Interviewer: A phenylalanine in a loop is the only aromatic residue at this site on our target, a bacterial anti-sigma factor antagonist.

The target sequence is: MEMKPRMVGNVAVLAITGRLDANTVPPVQQWLEQATGAPGARVLVDLSETTFVDSTALATLVSALKRCQQGQGEFALCGLRRPVLMIFELTRLDKAFTIFVDADHALSVLNA

The starting 63-residue minibinder is: SPPLTPENLDIIAIDGDQLKAAYQRMSDEEIGREMEKLAKLIDALRRGEVTPEEVRAARAAYQ

Computed backbone of the complex, before any changes:
Amino acid sequence: MEMKPRMVGNVAVLAITGRLDANTVPPVQQWLEQATGAPGARVLVDLSETTFVDSTALATLVSALKRCQQGQGEFALCGLRRPVLMIFELTRLDKAFTIFVDADHALSVLNA
Amino acid sequence: SPPLTPENLDIIAIDGDQLKAAYQRMSDEEIGREMEKLAKLIDALRRGEVTPEEVRAARAAYQ
Repeated sequence: MEMKPRMVGNVAVLAITGRLDANTVPPVQQWLEQATGAPGARVLVDLSETTFVDSTALATLVSALKRCQQGQGEFALCGLRRPVLMIFELTRLDKAFTIFVDADHALSVLNA
Repeated sequence: SPPLTPENLDIIAIDGDQLKAAYQRMSDEEIGREMEKLAKLIDALRRGEVTPEEVRAARAAYQ
């Protein structure tokens, strides 16, 4: 698993490559706790190169969403590949998250 | 044990608009437990042991 944080305008973006699971989530969780803890935080997680998520990954993302919303920020995902997107649809997590097709679309909204 | 259980059906059958609000009221530990109830279902979907159509049908029939 590789993670690449960057700032685009006022949006903190994390791109995740490979597997996001119980073995790989800890550094992602630490980054998300810091990025979503500020009032009004705008956070985008780019999953376009993410090949696998498990229940631990989902819990980490839901906790980050919760934390971001409690600070009156915005939290979004983008680039979910079909197998990952199907998991979100079947678990109803597609209703909980704002999901964009890719980072360009997400950033055009989040930086508006 | 079967991949579709009353525990995970309770989660996936809830109204989607209510789900977001439910997570807002949970601690991180509670969120972890809720997602863990889905673990066997997620694994079974990936292994092809249950189909998306079977999950949708079970969800619709549950409530």

How are its variants judged?

Designer: Structures and binding changes alike are computed, with nothing measured in a lab. Each variant is compared with its parent, the best design so far, and its substitutions carry forward only if it ranks higher.

Interviewer: Binder I12 rests against target T91. Would I12Q be preferred over the parent?

Designer: No, the parent is predicted to bind far better. Glutamine finds no lasting partner, and the salt bridge from binder R59 to target E89 disappears. A polar amide probably cannot replace isoleucine's nonpolar cover over the threonine.

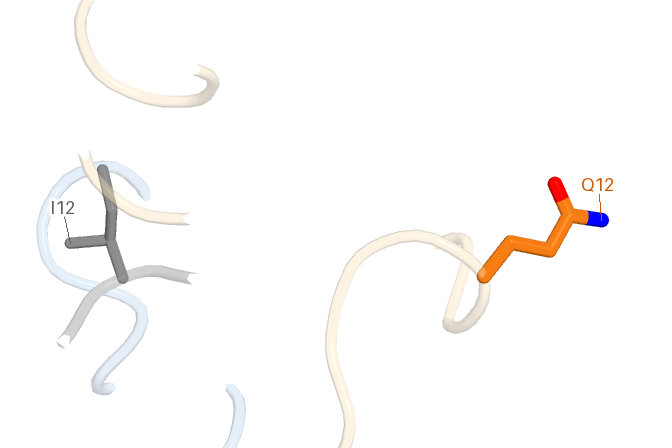
I12Q is shown with the old binder laid onto the new pose, old side chain gray and new orange; target residues, blue in close-ups, are too distant to appear. Here and below, any dashes link polar atoms that lie close in one sampled model; the text goes by what most predictions agree on, which may be fewer bonds.

Interviewer: Binder L38 touches target T91, while binder R46 lies against target F52 and hydrogen-bonds to the V53 backbone. If built, would L38M with R46I beat the parent?

Designer: Probably not; it is predicted to fall far short. M38 keeps its contact and I46 touches target F52 and I87, but the backbone hydrogen bond is gone. That loss may matter, though either substitution could be responsible.

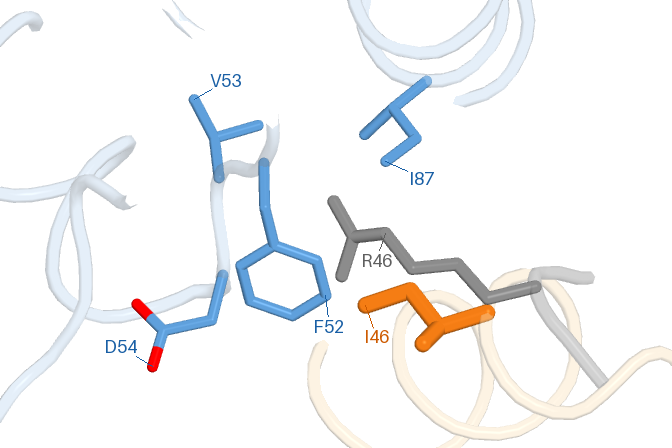
R46I is shown with target F52, V53, D54 and I87.

Interviewer: S27, in a binder loop, only grazes target K66. What does S27H do to affinity?

Designer: It sharply reduces predicted affinity, and the binder can no longer be placed reliably. So faint a contact doesn't explain that. Serine often caps the start of a helix, and might do so here.

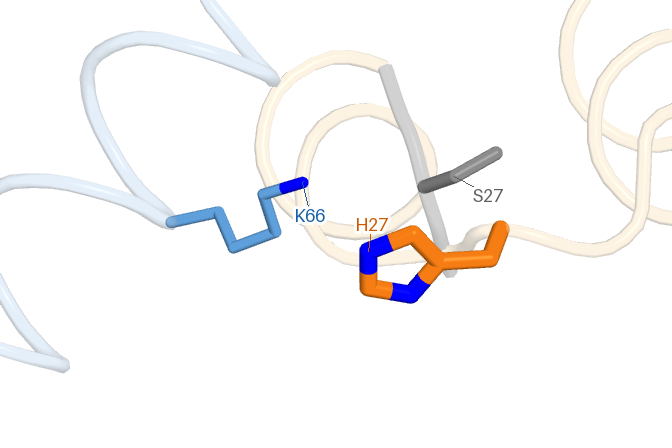
S27H is shown near target K66, with the variant laid onto the parent's pose.

Interviewer: Binder M35 sits against target S55, L58 and A59. Binder R56 forms a salt bridge with target E89 and touches L90. Does M35W with R56W weaken or strengthen the association?

Designer: It weakens it greatly in the predictions. W35 reaches target V62, T91 and L93, but binder Y23 loses L93 and binder L38 loses T91, suggesting that the ring displaces its neighbours. W56 also gives up the salt bridge, so the blame can't be assigned.

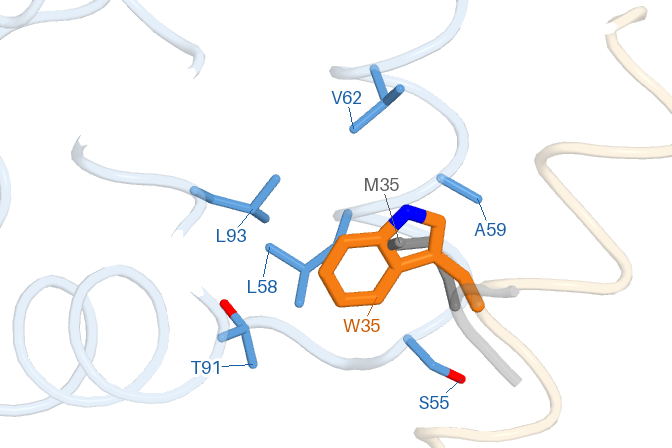
M35W is shown with target S55, L58, A59, V62, T91 and L93.

Interviewer: Binder I12 and I42 touch target T91 and I87, respectively. Would I12E with I42V be preferred?

Designer: No, the parent is expected to bind better. E12 has no settled contact, and V42 shifts to target L90. Putting a charge in a nonpolar contact and shortening the other side chain could each loosen the fit.

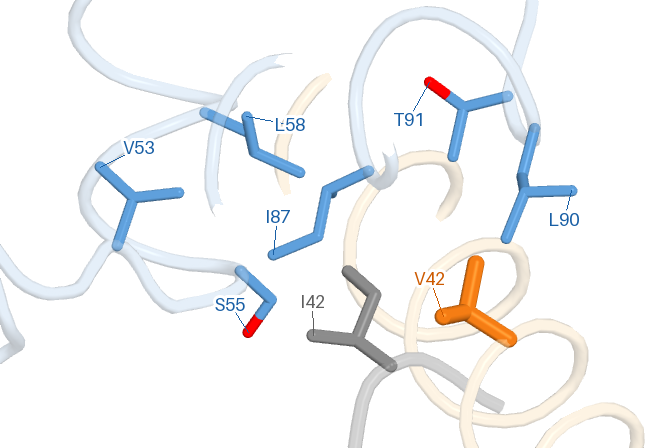
I42V is shown with target L58, I87, L90 and T91.

Interviewer: On the binder's third helix, A39 skims target S55, and I42 meets target I87. Would A39G with I42E beat the parent?

Designer: Probably not; its modelled binding falls short. Both positions keep their partners, but binder L45 loses target I87. I suspect the carboxylate, which is costly to pull from water and place against a hydrophobic side chain.

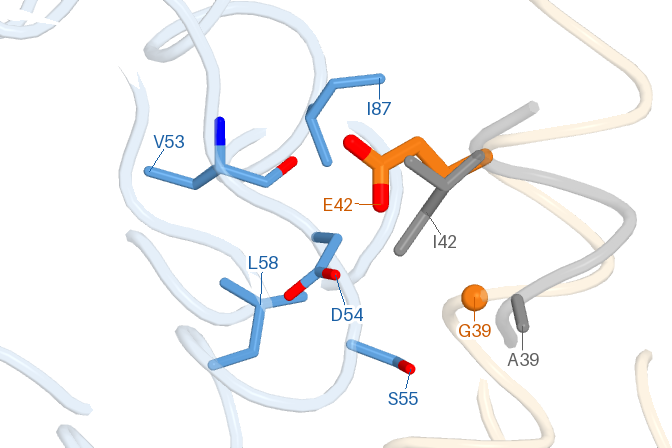
I42E and A39G are shown with target V53, D54, S55, L58 and I87.

Interviewer: Back to binder M35, against target S55, L58 and A59. What does M35R do to affinity?

Designer: Predicted affinity drops steeply, and no dependable binding arrangement emerges. Arginine is long and flexible like methionine, but its charged tip probably suits this largely nonpolar patch poorly.

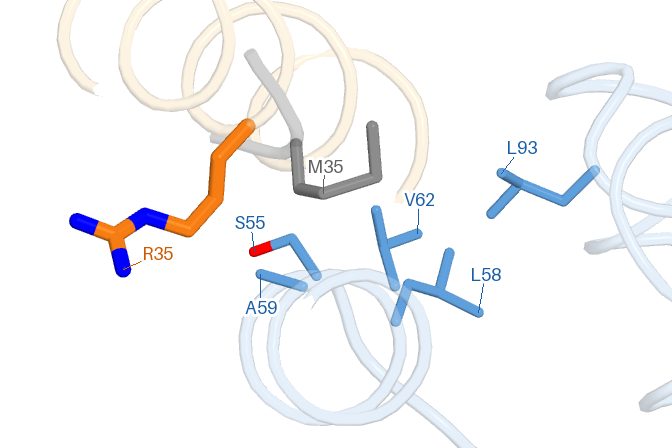
M35R is shown with target S55, L58, A59, V62 and L93.

Interviewer: On the binder's second helix, K20 touches target A96, while Q24 touches target K66 and hydrogen-bonds to Q69. Does K20H with Q24Y weaken or strengthen binding?

Designer: Neither, as computed, so the parent stays. H20 now supplies the hydrogen bond to target Q69, while Y24 lies along Q69 and Q70, with a backbone hydrogen bond to the latter. This polar edge seems to accept different partners about equally.

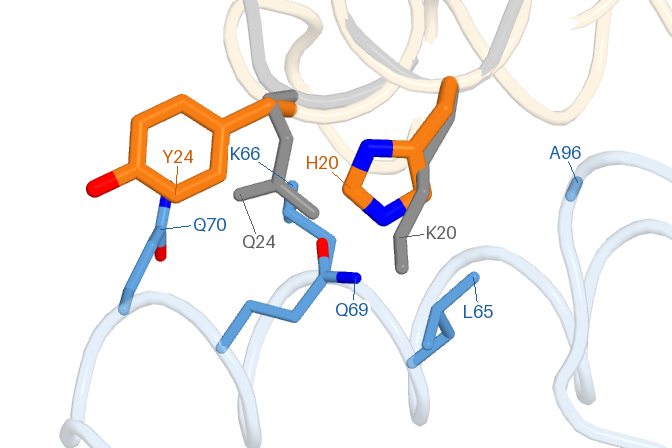
Q24Y and K20H are shown with target L65, K66, Q69, Q70 and A96.

Interviewer: Binder A39 has just that glancing contact with target S55. Would A39G alone be preferred?

Designer: Yes, it is predicted to bind better and becomes the parent. Glycine still only skims S55, and no contact is gained, so the contacts don't explain it. Removing the methyl group might let the helix settle more comfortably. This also points to I42E as the liability in the earlier pair.

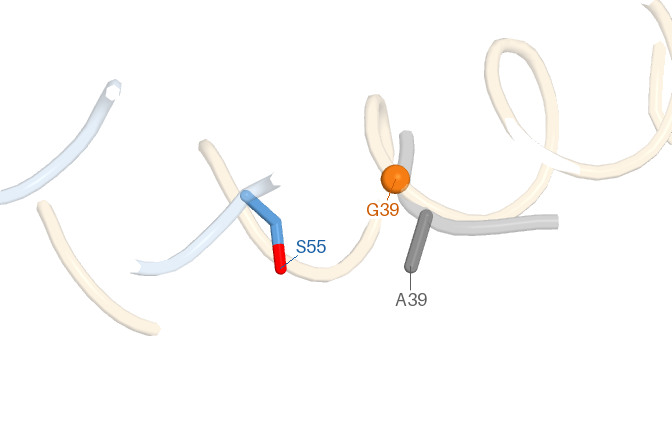
A39G is shown with target S55.

Interviewer: In this parent, binder K20 touches target Q69 and A96, and binder R56 still meets target E89 and L90. If built, would K20L with R56W do better?

Designer: Probably not; it is expected to bind less well. L20 meets target L65 and Q69, and W56 keeps target L90, but E89 loses its salt bridges to binder positions 56 and 59. That lost charge pairing is a plausible cause.

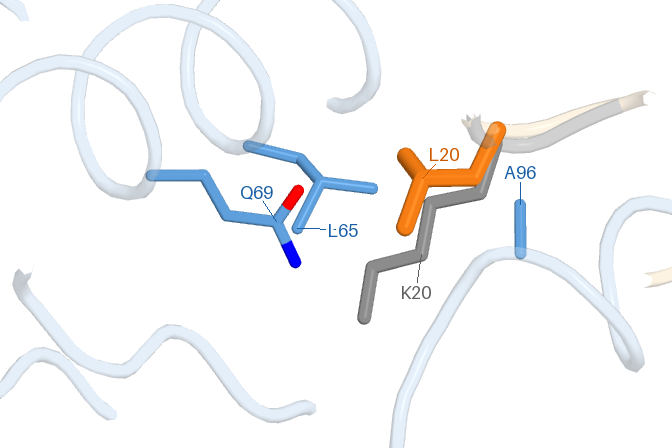
K20L is shown with target L65, Q69 and A96.

Interviewer: Binder R59 engages the charge and backbone of target E89, beside the like-charged target R92. Binder M35 still covers target S55, L58 and A59. What does M35H with R59M do to affinity?

Designer: It greatly reduces computed affinity, leaving the binder's placement uncertain. Histidine is more polar and rigid than methionine, and M59 cannot form a salt bridge. Either could account for it.

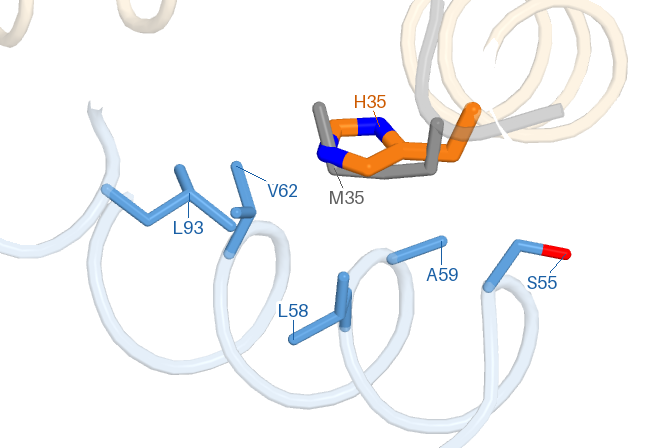
M35H is shown with target S55, L58, A59, V62 and L93.

Interviewer: Binder N8 has no consistent target partner, and binder L19 leans on target R92. Does N8I with L19V weaken or strengthen the association?

Designer: It strengthens it greatly in the predictions, so both join G39 in the parent. V19 now meets target K95 and A96, binder M35 gains target L93, and binder R59 regains a hydrogen bond to the target's L90 backbone. The shorter valine may allow closer seating. I8 still lacks a partner, but could contribute indirectly.

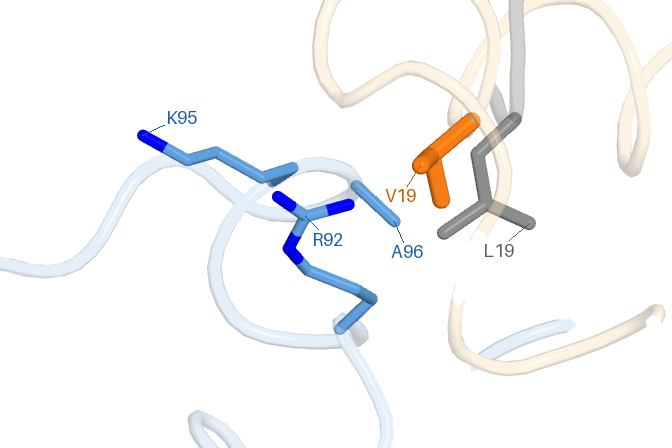
L19V is shown with target R92, K95 and A96.

Interviewer: Binder A13 makes no lasting contact, while binder I42 now touches target I87 and T91. Would A13I with I42L be preferred?

Designer: No, the parent's predicted binding is better. I13 finds no partner, and L42 keeps target I87 but loses T91, as does binder I12. Isoleucine's branching may fit position 42 better, though added bulk at 13 could also disturb the binder.

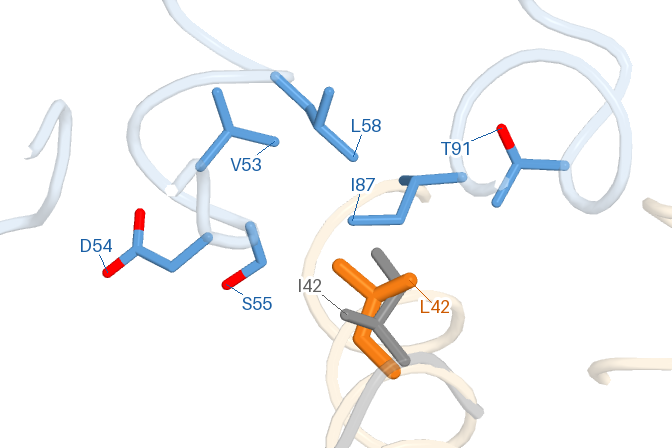
I42L is shown with target V53, L58, I87 and T91.

Interviewer: Here binder K20 touches target A96. Would K20L alone beat the parent?

Designer: Probably not; they are predicted to be about even, so lysine stays. Leucine trades target A96 for L65, apparently a fair exchange. That casts suspicion on R56W in their earlier pairing, although the parent differs.

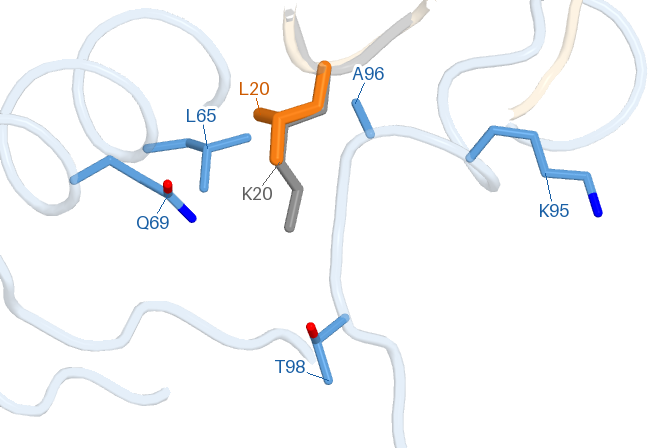
K20L is shown with target L65, Q69, K95, A96 and T98.

Interviewer: Binder Q24 lies against target K66 and Q69. What does Q24M do to affinity?

Designer: It leaves predicted affinity about the same and isn't kept. Methionine retains both partners and adds target L65. Extra nonpolar contact seems to buy little at this edge.

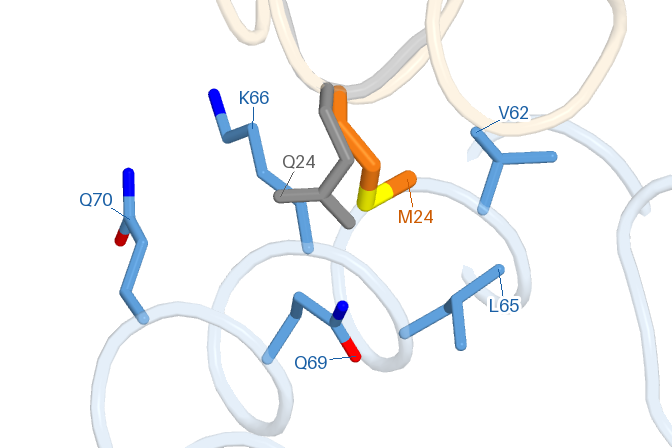
Q24M is shown with target V62, L65, K66, Q69 and Q70.

Interviewer: Binder V19 meets target K95 and A96, and binder K20 shares A96. Does V19L with K20L weaken or strengthen binding?

Designer: It weakens modelled binding greatly. L19 merely brushes target L93, while L20 takes over K95 and A96. Farther off, binder I12 loses target T91 and binder R56 loses its salt bridge. Since K20L alone is neutral, leucine at 19 is the likely cause, perhaps because its extra bulk shifts the binder.

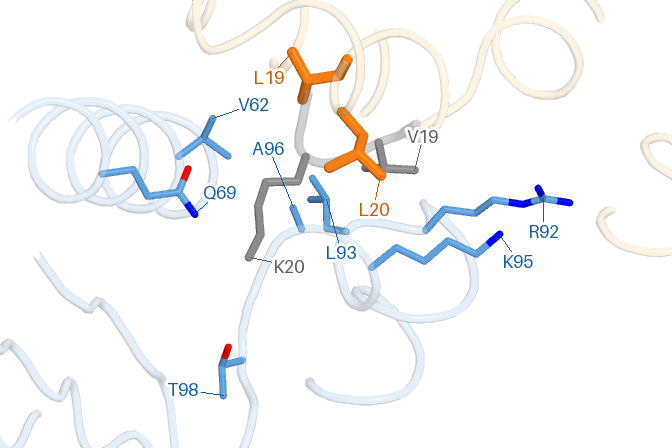
K20L and V19L are shown with target R92, L93, K95 and A96.

Interviewer: Which design ranks highest overall?

Designer: The one carrying N8I, L19V and A39G, with a confidently modelled interface and far better predicted binding than the start.

Its sequence is: SPPLTPEILDIIAIDGDQVKAAYQRMSDEEIGREMEKLGKLIDALRRGEVTPEEVRAARAAYQ

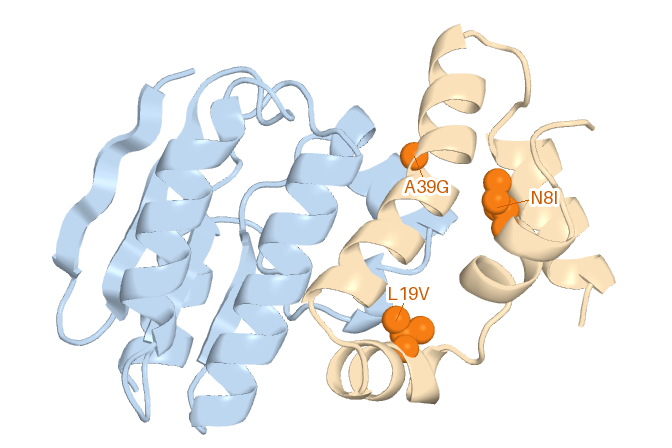
The whole final complex is shown with the target pale blue, the binder pale orange and the side chains that differ from the start as orange spheres.

Interviewer: So what does this target want from a binder?

Designer: The predictions favor a nonpolar centre with closely matched shapes: binder M35 against target L58, A59 and L93, binder I42 against target I87 and T91, and binder I12 against T91 too. They favor compact valine over leucine at binder position 19, and glycine over alanine at 39. Binder Y23 and I31 cover target V62, while binder L45, P52 and V55 surround target L90, though no variant tests these.

Around that centre, they favor keeping binder R46 by target F52 and the V53 backbone, and binder R56 and R59 by target E89, with the caveat that this evidence comes from paired substitutions. Binder positions 20 and 24 tolerate several side chains without gain. The predictions argue against polar residues at 12, histidine at 27, charge at 35 or 42, and probably rings at 35.